# Side chains at a minibinder's interface with an FMN reductase-like protein

A tyrosine on a strand of the target stood out in this site, offering the binder both an aromatic ring to lie against and a backbone to hydrogen-bond with. A helix and an aromatic-rich N-terminal segment supplied most of the remaining surface. The target was an NADPH-dependent FMN reductase-like domain-containing protein from Eubacteriales, and the binder was a 94-residue miniprotein. All structures and changes in binding described here were computed, not measured.

Target sequence: MKFEFWMGEKMSLLIINTLEKNDPLAKEAIRNLSAQTSLYTIFHTMEMKIAPCIGCNACWLKTPGICAIKDDYEKILKACLQHDTTIIISDTSLGFINYKAKNIVDRMLPLATMYTHIINGQMRHIPRYEKKFQFGIVYSGVVDMKYMEQWLERFALNFNGVSIGAFPIEKCGEVSLCT

Starting binder: NIMKELKKLMKGEATIEKLMELSIIIGEKANSEGFDLKGKVRIAANDDFFNAQARFKKNGKNYQVFVVADKQDDGSWEFEIAFDNEDFRKQVLN

Backbone model:
């Protein structure tokens, strides 16, 4: 019997892995996610120099769209702008994403402006870019799903984005990149 | 022995052709053991990472196997075959 192959490209995917590169759970998540498109980029943040956000607001006030901290995060921020979907792989702490994943999210501040508006009944930042973003979380461990989903939805609204959800690693093959 | 044939291809540069060949070898063995291929084999690749995913069904249960190649810091390629089920792996690789 001849096997048919699919090699289509539908949507670009940024995978930000905050676990060890060789962690079996990270590898499982990456296999399931990267099989959906050839247009993907993978960052392993534990092999990168990424400082936490220091709250200086320079990316809003002094150098709009540009973080004052010069480290490997610049590669991640540029990649966010170049990909349709960004998925962060994380384990959990106290029902939420780990501190490394939180640092990645906090450093996304340059994608928003200091100005606010009302959207979906919420006060959110006005996005800096017209690009529509999709954001998702793939996690291992126990999460507070109500909190996680609400947080991700609110987070995405600051960047002209939508949440595609938070998924456990064993279900990350169910993440749709094209809908 | 299927492992001997697989290991011969799991060396050197990663290519889409190698992943297709590896997927065919694995898929034909899986078919002979009663696992039916579901849909198409997915191949996705960039400069540093190759992934072939084959999905199967047997007795109402789903199975999958990946052929992965990851580019190392020294430029060499590391190949891996990853199964989602140990009994599936045993039937295919034995």
């Amino acid at each position: 019997m001849k096997f048919e192959f699919w090699m289509g490209e539908k949507m670009s995917l940024l995978i930000i892995n905050t676990l060890e590169k060789n962690d079996p759970l990270a590898k499982e998540a990456i296999r399931n996610l990267s099989a959906q498109t050839s247009l993907y980029t993978i960052f392993h943040t534990m092999e990168m120099k990424i400082a936490p956000c220091i709250g200086c607001n320079a990316c809003w006030l002094k150098t709009p769209g540009i973080c004052a901290i010069k480290d490997d995060y610049e590669k991640i921020l540029k990649a966010c702008l170049q990909h349709d979907t960004t998925i962060i792989i994380s384990d959990t702490s106290l029902g939420f994403i780990n501190y490394k994943a939180k640092n990645i999210v906090d450093r996304m501040l340059p994608l928003a402006t200091m100005y606010t508006h009302i959207i979906n009944g919420q006060m959110r930042h006005i996005p800096r870019y017209e690009k529509k973003f999709q954001f998702g979380i793939v996690y291992s461990g126990v999460v507070d799903m109500k909190y996680m989903e609400q947080w991700l939805e609110r987070f995405a609204l600051n960047f002209n984005g939508v949440s595609i959800g938070a998924f456990p690693i064993e279900k990350c093959g169910e993440v749709s990149l094209c809908t | 022995n299927i492992m001997k044939e697989l290991k011969k291809l799991m060396k050197g540069e990663a290519t889409i052709e190698k992943l297709m060949e590896l997927s065919i070898i694995i898929g034909e063995k899986a078919n002979s053991e009663g696992f039916d291929l579901k849909g198409k084999v997915r191949i996705a690749a960039n400069d540093d990472f190759f992934n072939a995913q084959a999905r199967f069904k047997k007795n109402g249960k789903n199975y999958q196997v990946f052929v992965v190649a990851d580019k190392q810091d020294d430029g060499s390629w590391e190949f891996e075959i990853a199964f989602d089920n140990e009994d599936f792996r045993k039937q295919v690789l034995n």

Each variant was compared with the parent sequence, meaning the best design up to that point.

## The first strand and the second helix

Binder N46->I, on the first strand, was computed to be unfavorable. The asparagine had rested against target Y40 and hydrogen-bonded to its backbone. The variant could not be placed reliably, perhaps because an isoleucine side chain cannot make that bond.

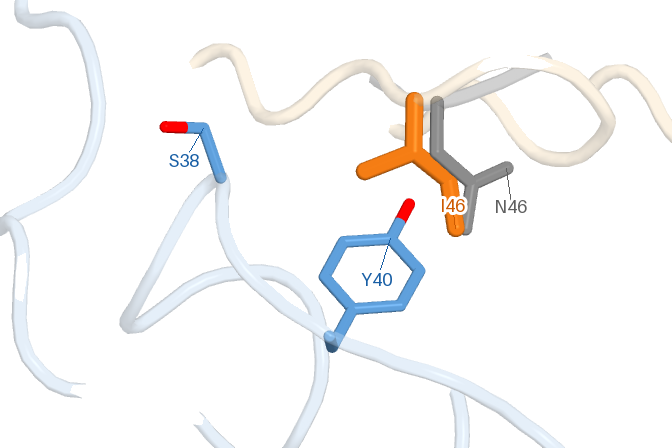
N46->I near target S38 and Y40, with the old side chain gray, the new one orange and target residues blue. Throughout, dashed lines are the polar contacts of just the one model drawn; the text goes by what most predictions agree on, which may be fewer bonds.

M20->K, in the binder's second helix, gave a predicted gain and was carried forward. Lysine lay against target F5 as methionine had, which its long aliphatic stem allows, while binder A45 lost a backbone hydrogen bond to target S38. These contacts did not explain the gain.

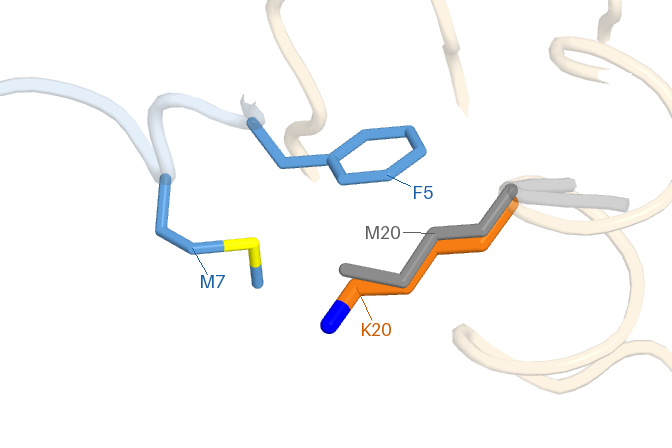
M20->K beside target F5 and M7.

## The binder's sheet

The predicted effect of F50->I, on the second strand, was negative. The phenylalanine had only grazed target Y40, yet no dependable complex emerged without it. Its role may have been to support the binder's own fold.

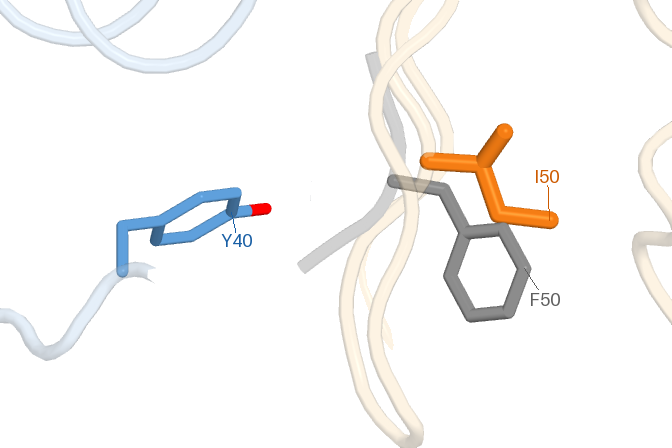
F50->I with target Y40.

Together, N51->Y and F66->Q produced a large predicted loss. On the second strand, binder N51 had hydrogen-bonded to target S34 and the backbone of target R31, while F66 on the third strand had covered target R31 and N32. The variant's placement was uncertain. Either a bulky ring in a polar niche or the removal of an aromatic surface could have spoiled the fit to the target helix.

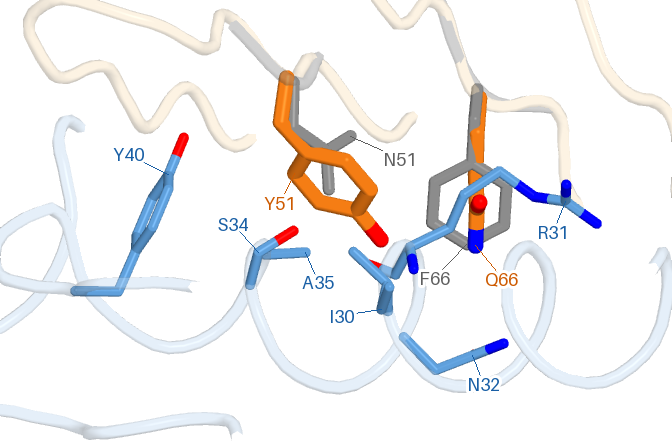
N51->Y and F66->Q laid onto the parent's pose, near target R31, N32, S34 and A35.

I43->G, on the first strand, was far inferior by the score. The isoleucine had nestled against target F5 and M7 while its backbone paired with target W6. Glycine removes that hydrophobic surface and makes a strand more flexible, which may explain why no convincing binding mode was found.

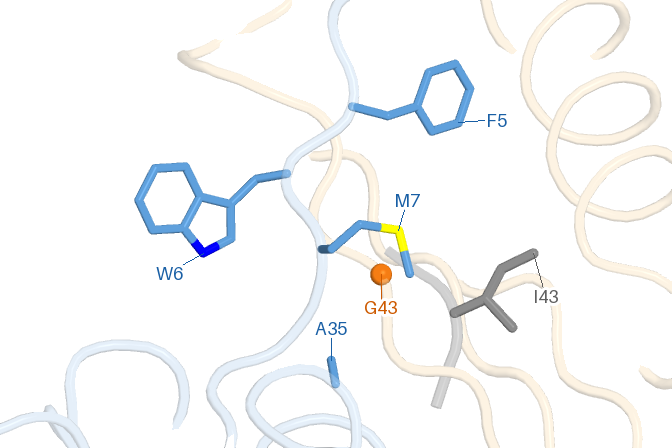
I43->G among target F5, W6, M7 and A35.

Next door, R42->Q brought a predicted loss. Glutamine kept the arginine's contact with target W6 and its hydrogen bond to the backbone of target A35. However, binder N51 lost touch with target A35 and binder Q64 lost its hydrogen bond to target N32, although binder S23 gained contact with target F5. The cost may therefore have been indirect.

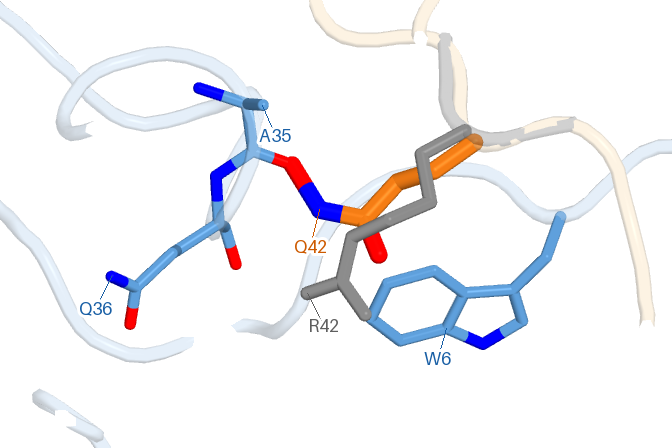
R42->Q with target W6, A35 and Q36.

For N46->M, the predicted effect was negative, and the modelled complex was unreliable. Like isoleucine, methionine cannot replace the asparagine's side-chain hydrogen bond to the backbone of target Y40. Losses with both a branched and a flexible hydrophobic residue suggested that the polar amide mattered.

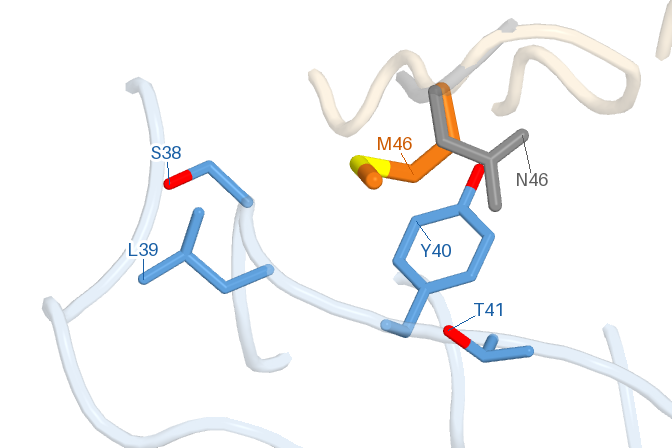
N46->M alongside target S38, L39, Y40 and T41.

## Facing the target's N-terminus and helix

The pair E28->K and D70->N was computed to be unfavorable. Binder E28, in the second helix, had leaned on target F3, and binder D70, on the third strand, had formed a salt bridge with target K21. Neutralizing the aspartate would remove that charge pairing, but the variant had no trustworthy pose and the two mutations could not be separated.

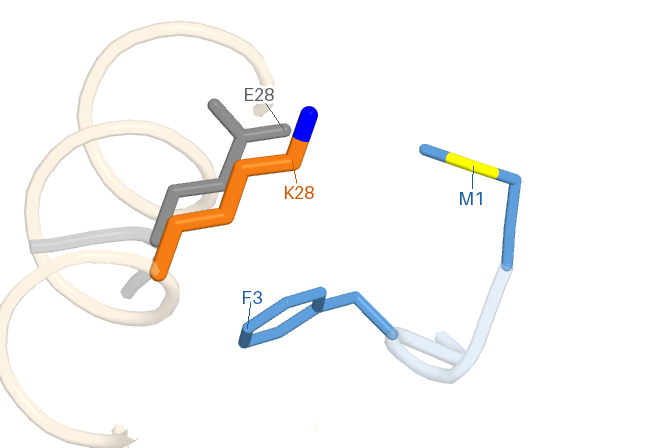
E28->K near target M1 and F3.

F49->Y, on the second strand, was superior by the score and joined K20 in the parent sequence. The ring still met target I30, Y40 and I42, and the backbone hydrogen bond to target Y40 remained. Tyrosine also reached target S34, suggesting that its hydroxyl suited the polar rim of this hydrophobic patch. Elsewhere, binder I16 and V68 lost their contacts with target M7 and R31, respectively, and binder D73 came close to the like-charged target E47.

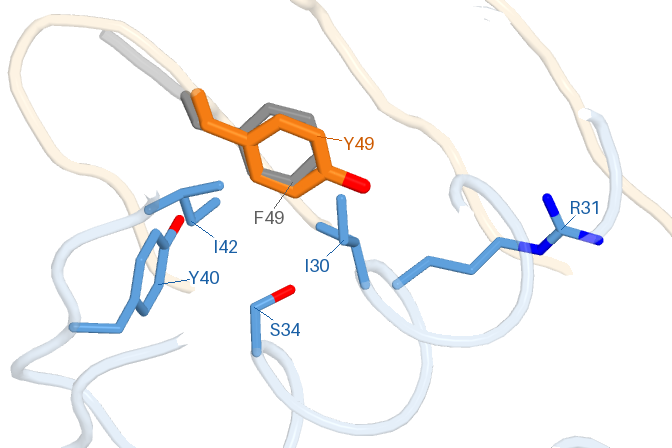
F49->Y among target I30, R31, S34, Y40 and I42.

A predicted loss followed S23->N with F66->H. Binder position 23, in the second helix, only brushed target F5 with either side chain. Histidine at binder position 66 stayed against target R31 and hydrogen-bonded to its backbone, and binder N51 also gained contact with that arginine. The phenylalanine's contact with target N32 disappeared, a possible cost that this pair could not isolate.

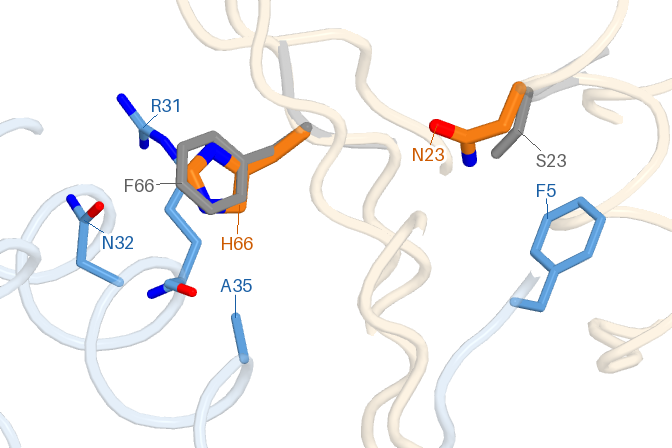
F66->H and S23->N with target F5, R31, N32 and A35.

I24->V, in the second helix, was about neutral by the score and was not kept. The shorter valine held on to target F3 but no longer reached target F5, so that particular contact appeared dispensable.

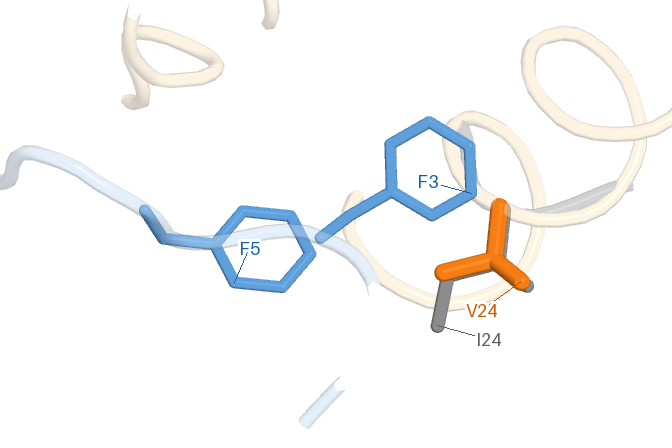
I24->V beside target F3 and F5.

The loop mutation L37->Y was inferior by the score. Tyrosine preserved the leucine's contact with target F3 and added a hydrogen bond to the backbone of target E4. Binder V68 regained target R31, but binder E28 lost target F3. The larger ring may have disturbed local packing by more than the new bond repaid.

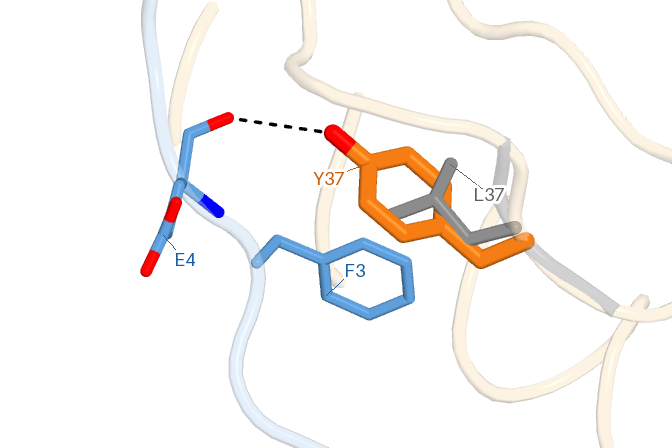
L37->Y next to target F3 and E4.

## Around the target's tyrosine

Combining A44->D with the reversion Y49->F was computed to be strongly unfavorable. Binder A44, on the first strand, had sat against target Y40 and bonded to it through its own backbone, while binder Y49 had reached target S34. The variant could not be docked with confidence. The reversion undid an earlier predicted gain, and aspartate may have added the cost of a charge in a tight space.

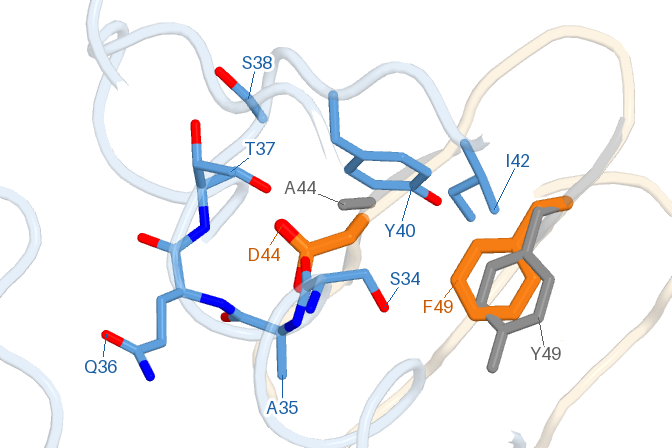
Y49->F and A44->D laid onto the parent's pose, near target S34, A35, Y40 and I42.

On its own, A44->M caused a large predicted loss and left the binding mode unresolved. Methionine is uncharged but, like aspartate, bigger than alanine. Limited room where the binder's backbone approached target Y40 would fit both results.

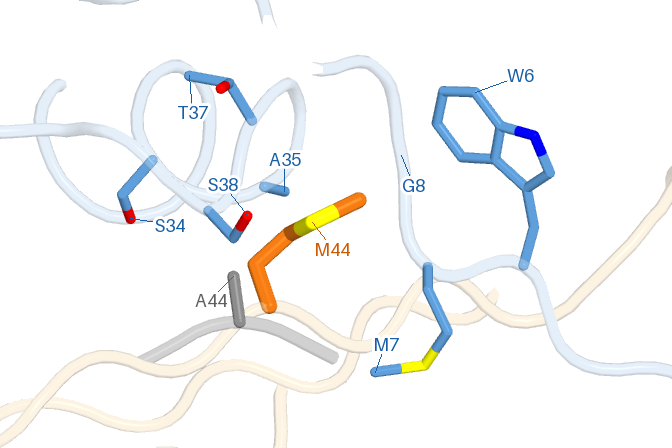
A44->M amid target W6, M7, S34, A35, T37 and S38.

G27->L with Y49->L had a negative predicted effect. In the second helix, the new leucine engaged target F3, which glycine had scarcely reached. Leucine at binder position 49 retained target Y40 but gave up target I30, S34 and I42. Among other shifts, binder I16 gained target M7, binder I24 lost target F3, and binder A44 lost its backbone bond to target Y40. An underfilled hydrophobic patch was a plausible cause, though neither mutation was tested alone.

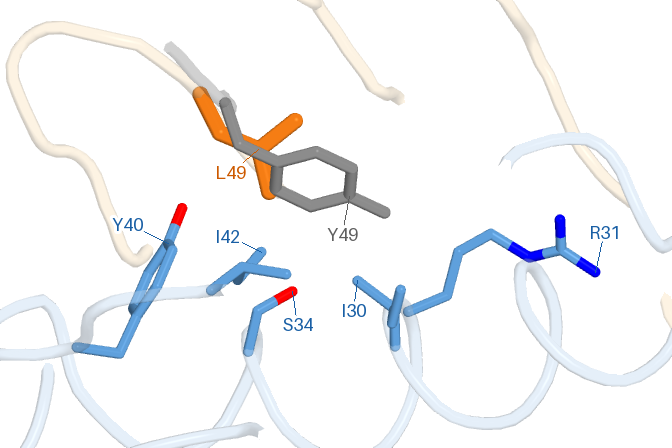
Y49->L among target I30, R31, S34, Y40 and I42.

## The charged edge and the second helix

D70->I, on the third strand, was far inferior by the score. Isoleucine cannot form the aspartate's salt bridge with target K21, and no reliable pose was obtained. Both variants that removed this carboxylate fared worse, consistent with a useful charge pair.

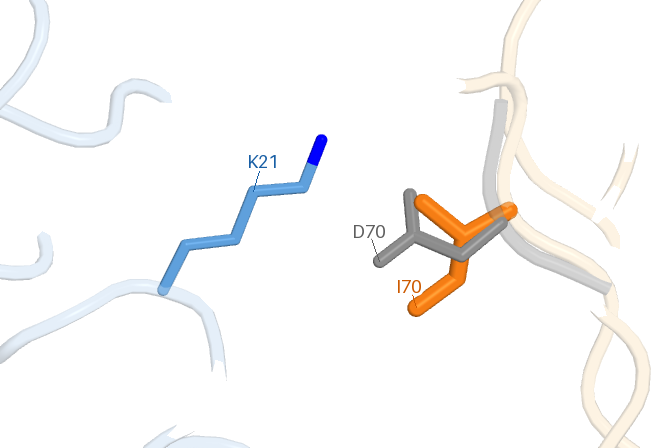
D70->I laid onto the parent's pose, opposite target K21.

For G27->Y with E80->G, the predicted effect was strongly negative. Binder G27 had made only glancing contact with target F3, whereas binder E80, on the fourth strand, had formed a salt bridge with target K27. The new arrangement was uncertain. Crowding by tyrosine, loss of the charge pair or a loosened strand could each have contributed.

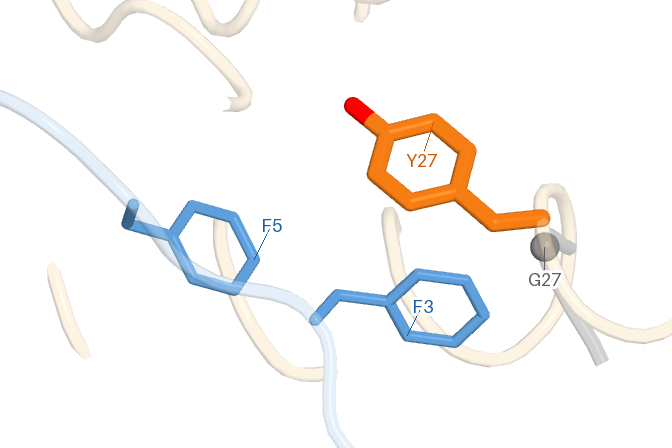
G27->Y near target F3 and F5.

K20->M with D73->K yielded a large predicted gain, and both mutations were kept. The restored methionine lay on target F5 as lysine had, and binder S23 gained contact with the same ring. In a binder loop, lysine at position 73 now rested against target E47, where aspartate had put two negative charges close together. Relief of that repulsion seemed the likelier explanation, since methionine had earlier been inferior at position 20, but D73->K was never isolated.

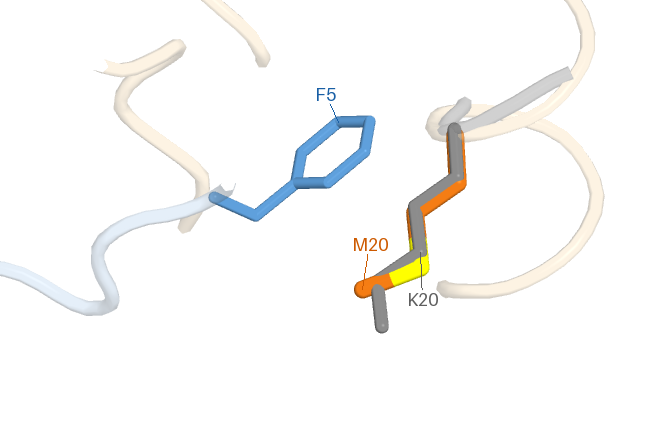
K20->M against target F5.

## The whole interface

That variant was the best overall. It differed from the start only by F49->Y and D73->K, was far superior to it by the score, and had a confidently predicted interface.

Final binder: NIMKELKKLMKGEATIEKLMELSIIIGEKANSEGFDLKGKVRIAANDDYFNAQARFKKNGKNYQVFVVADKQKDGSWEFEIAFDNEDFRKQVLN

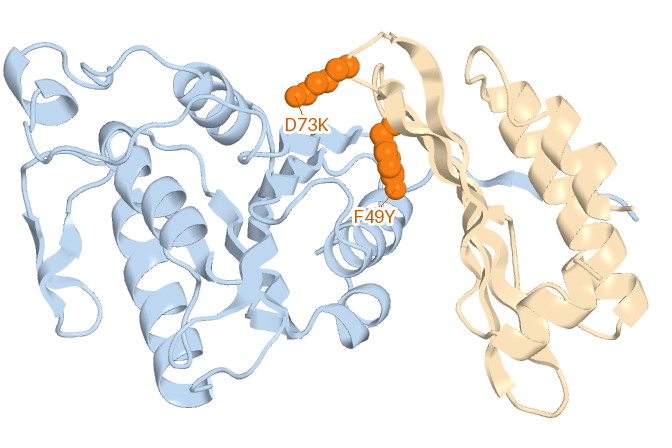
The final complex, with the target pale blue, the binder pale orange and side chains that differ from the start as orange spheres.

The predictions favored a binder whose first strand paired with the backbone of target E4 and W6 through V41 and I43, with the hydrophobic I43 side chain against target F5 and M7. Around target Y40, they favored a small alanine at binder position 44, a hydrogen-bonding asparagine at 46 and an aromatic ring at 49, preferably tyrosine. At the edge, they leaned toward complementary charges: binder D70 opposite target K21 and, on evidence from paired mutations only, binder E80 opposite target K27 and binder K73 by target E47. Support for binder N51 and F66 along the target helix likewise came only from pairs.

The predictions tolerated valine at binder position 24, but preferred binder L37, R42 and F50 to the replacements tried. The choices they argued against most were glycine at binder position 43, a larger side chain at 44, and a hydrophobic residue in place of the charged D70.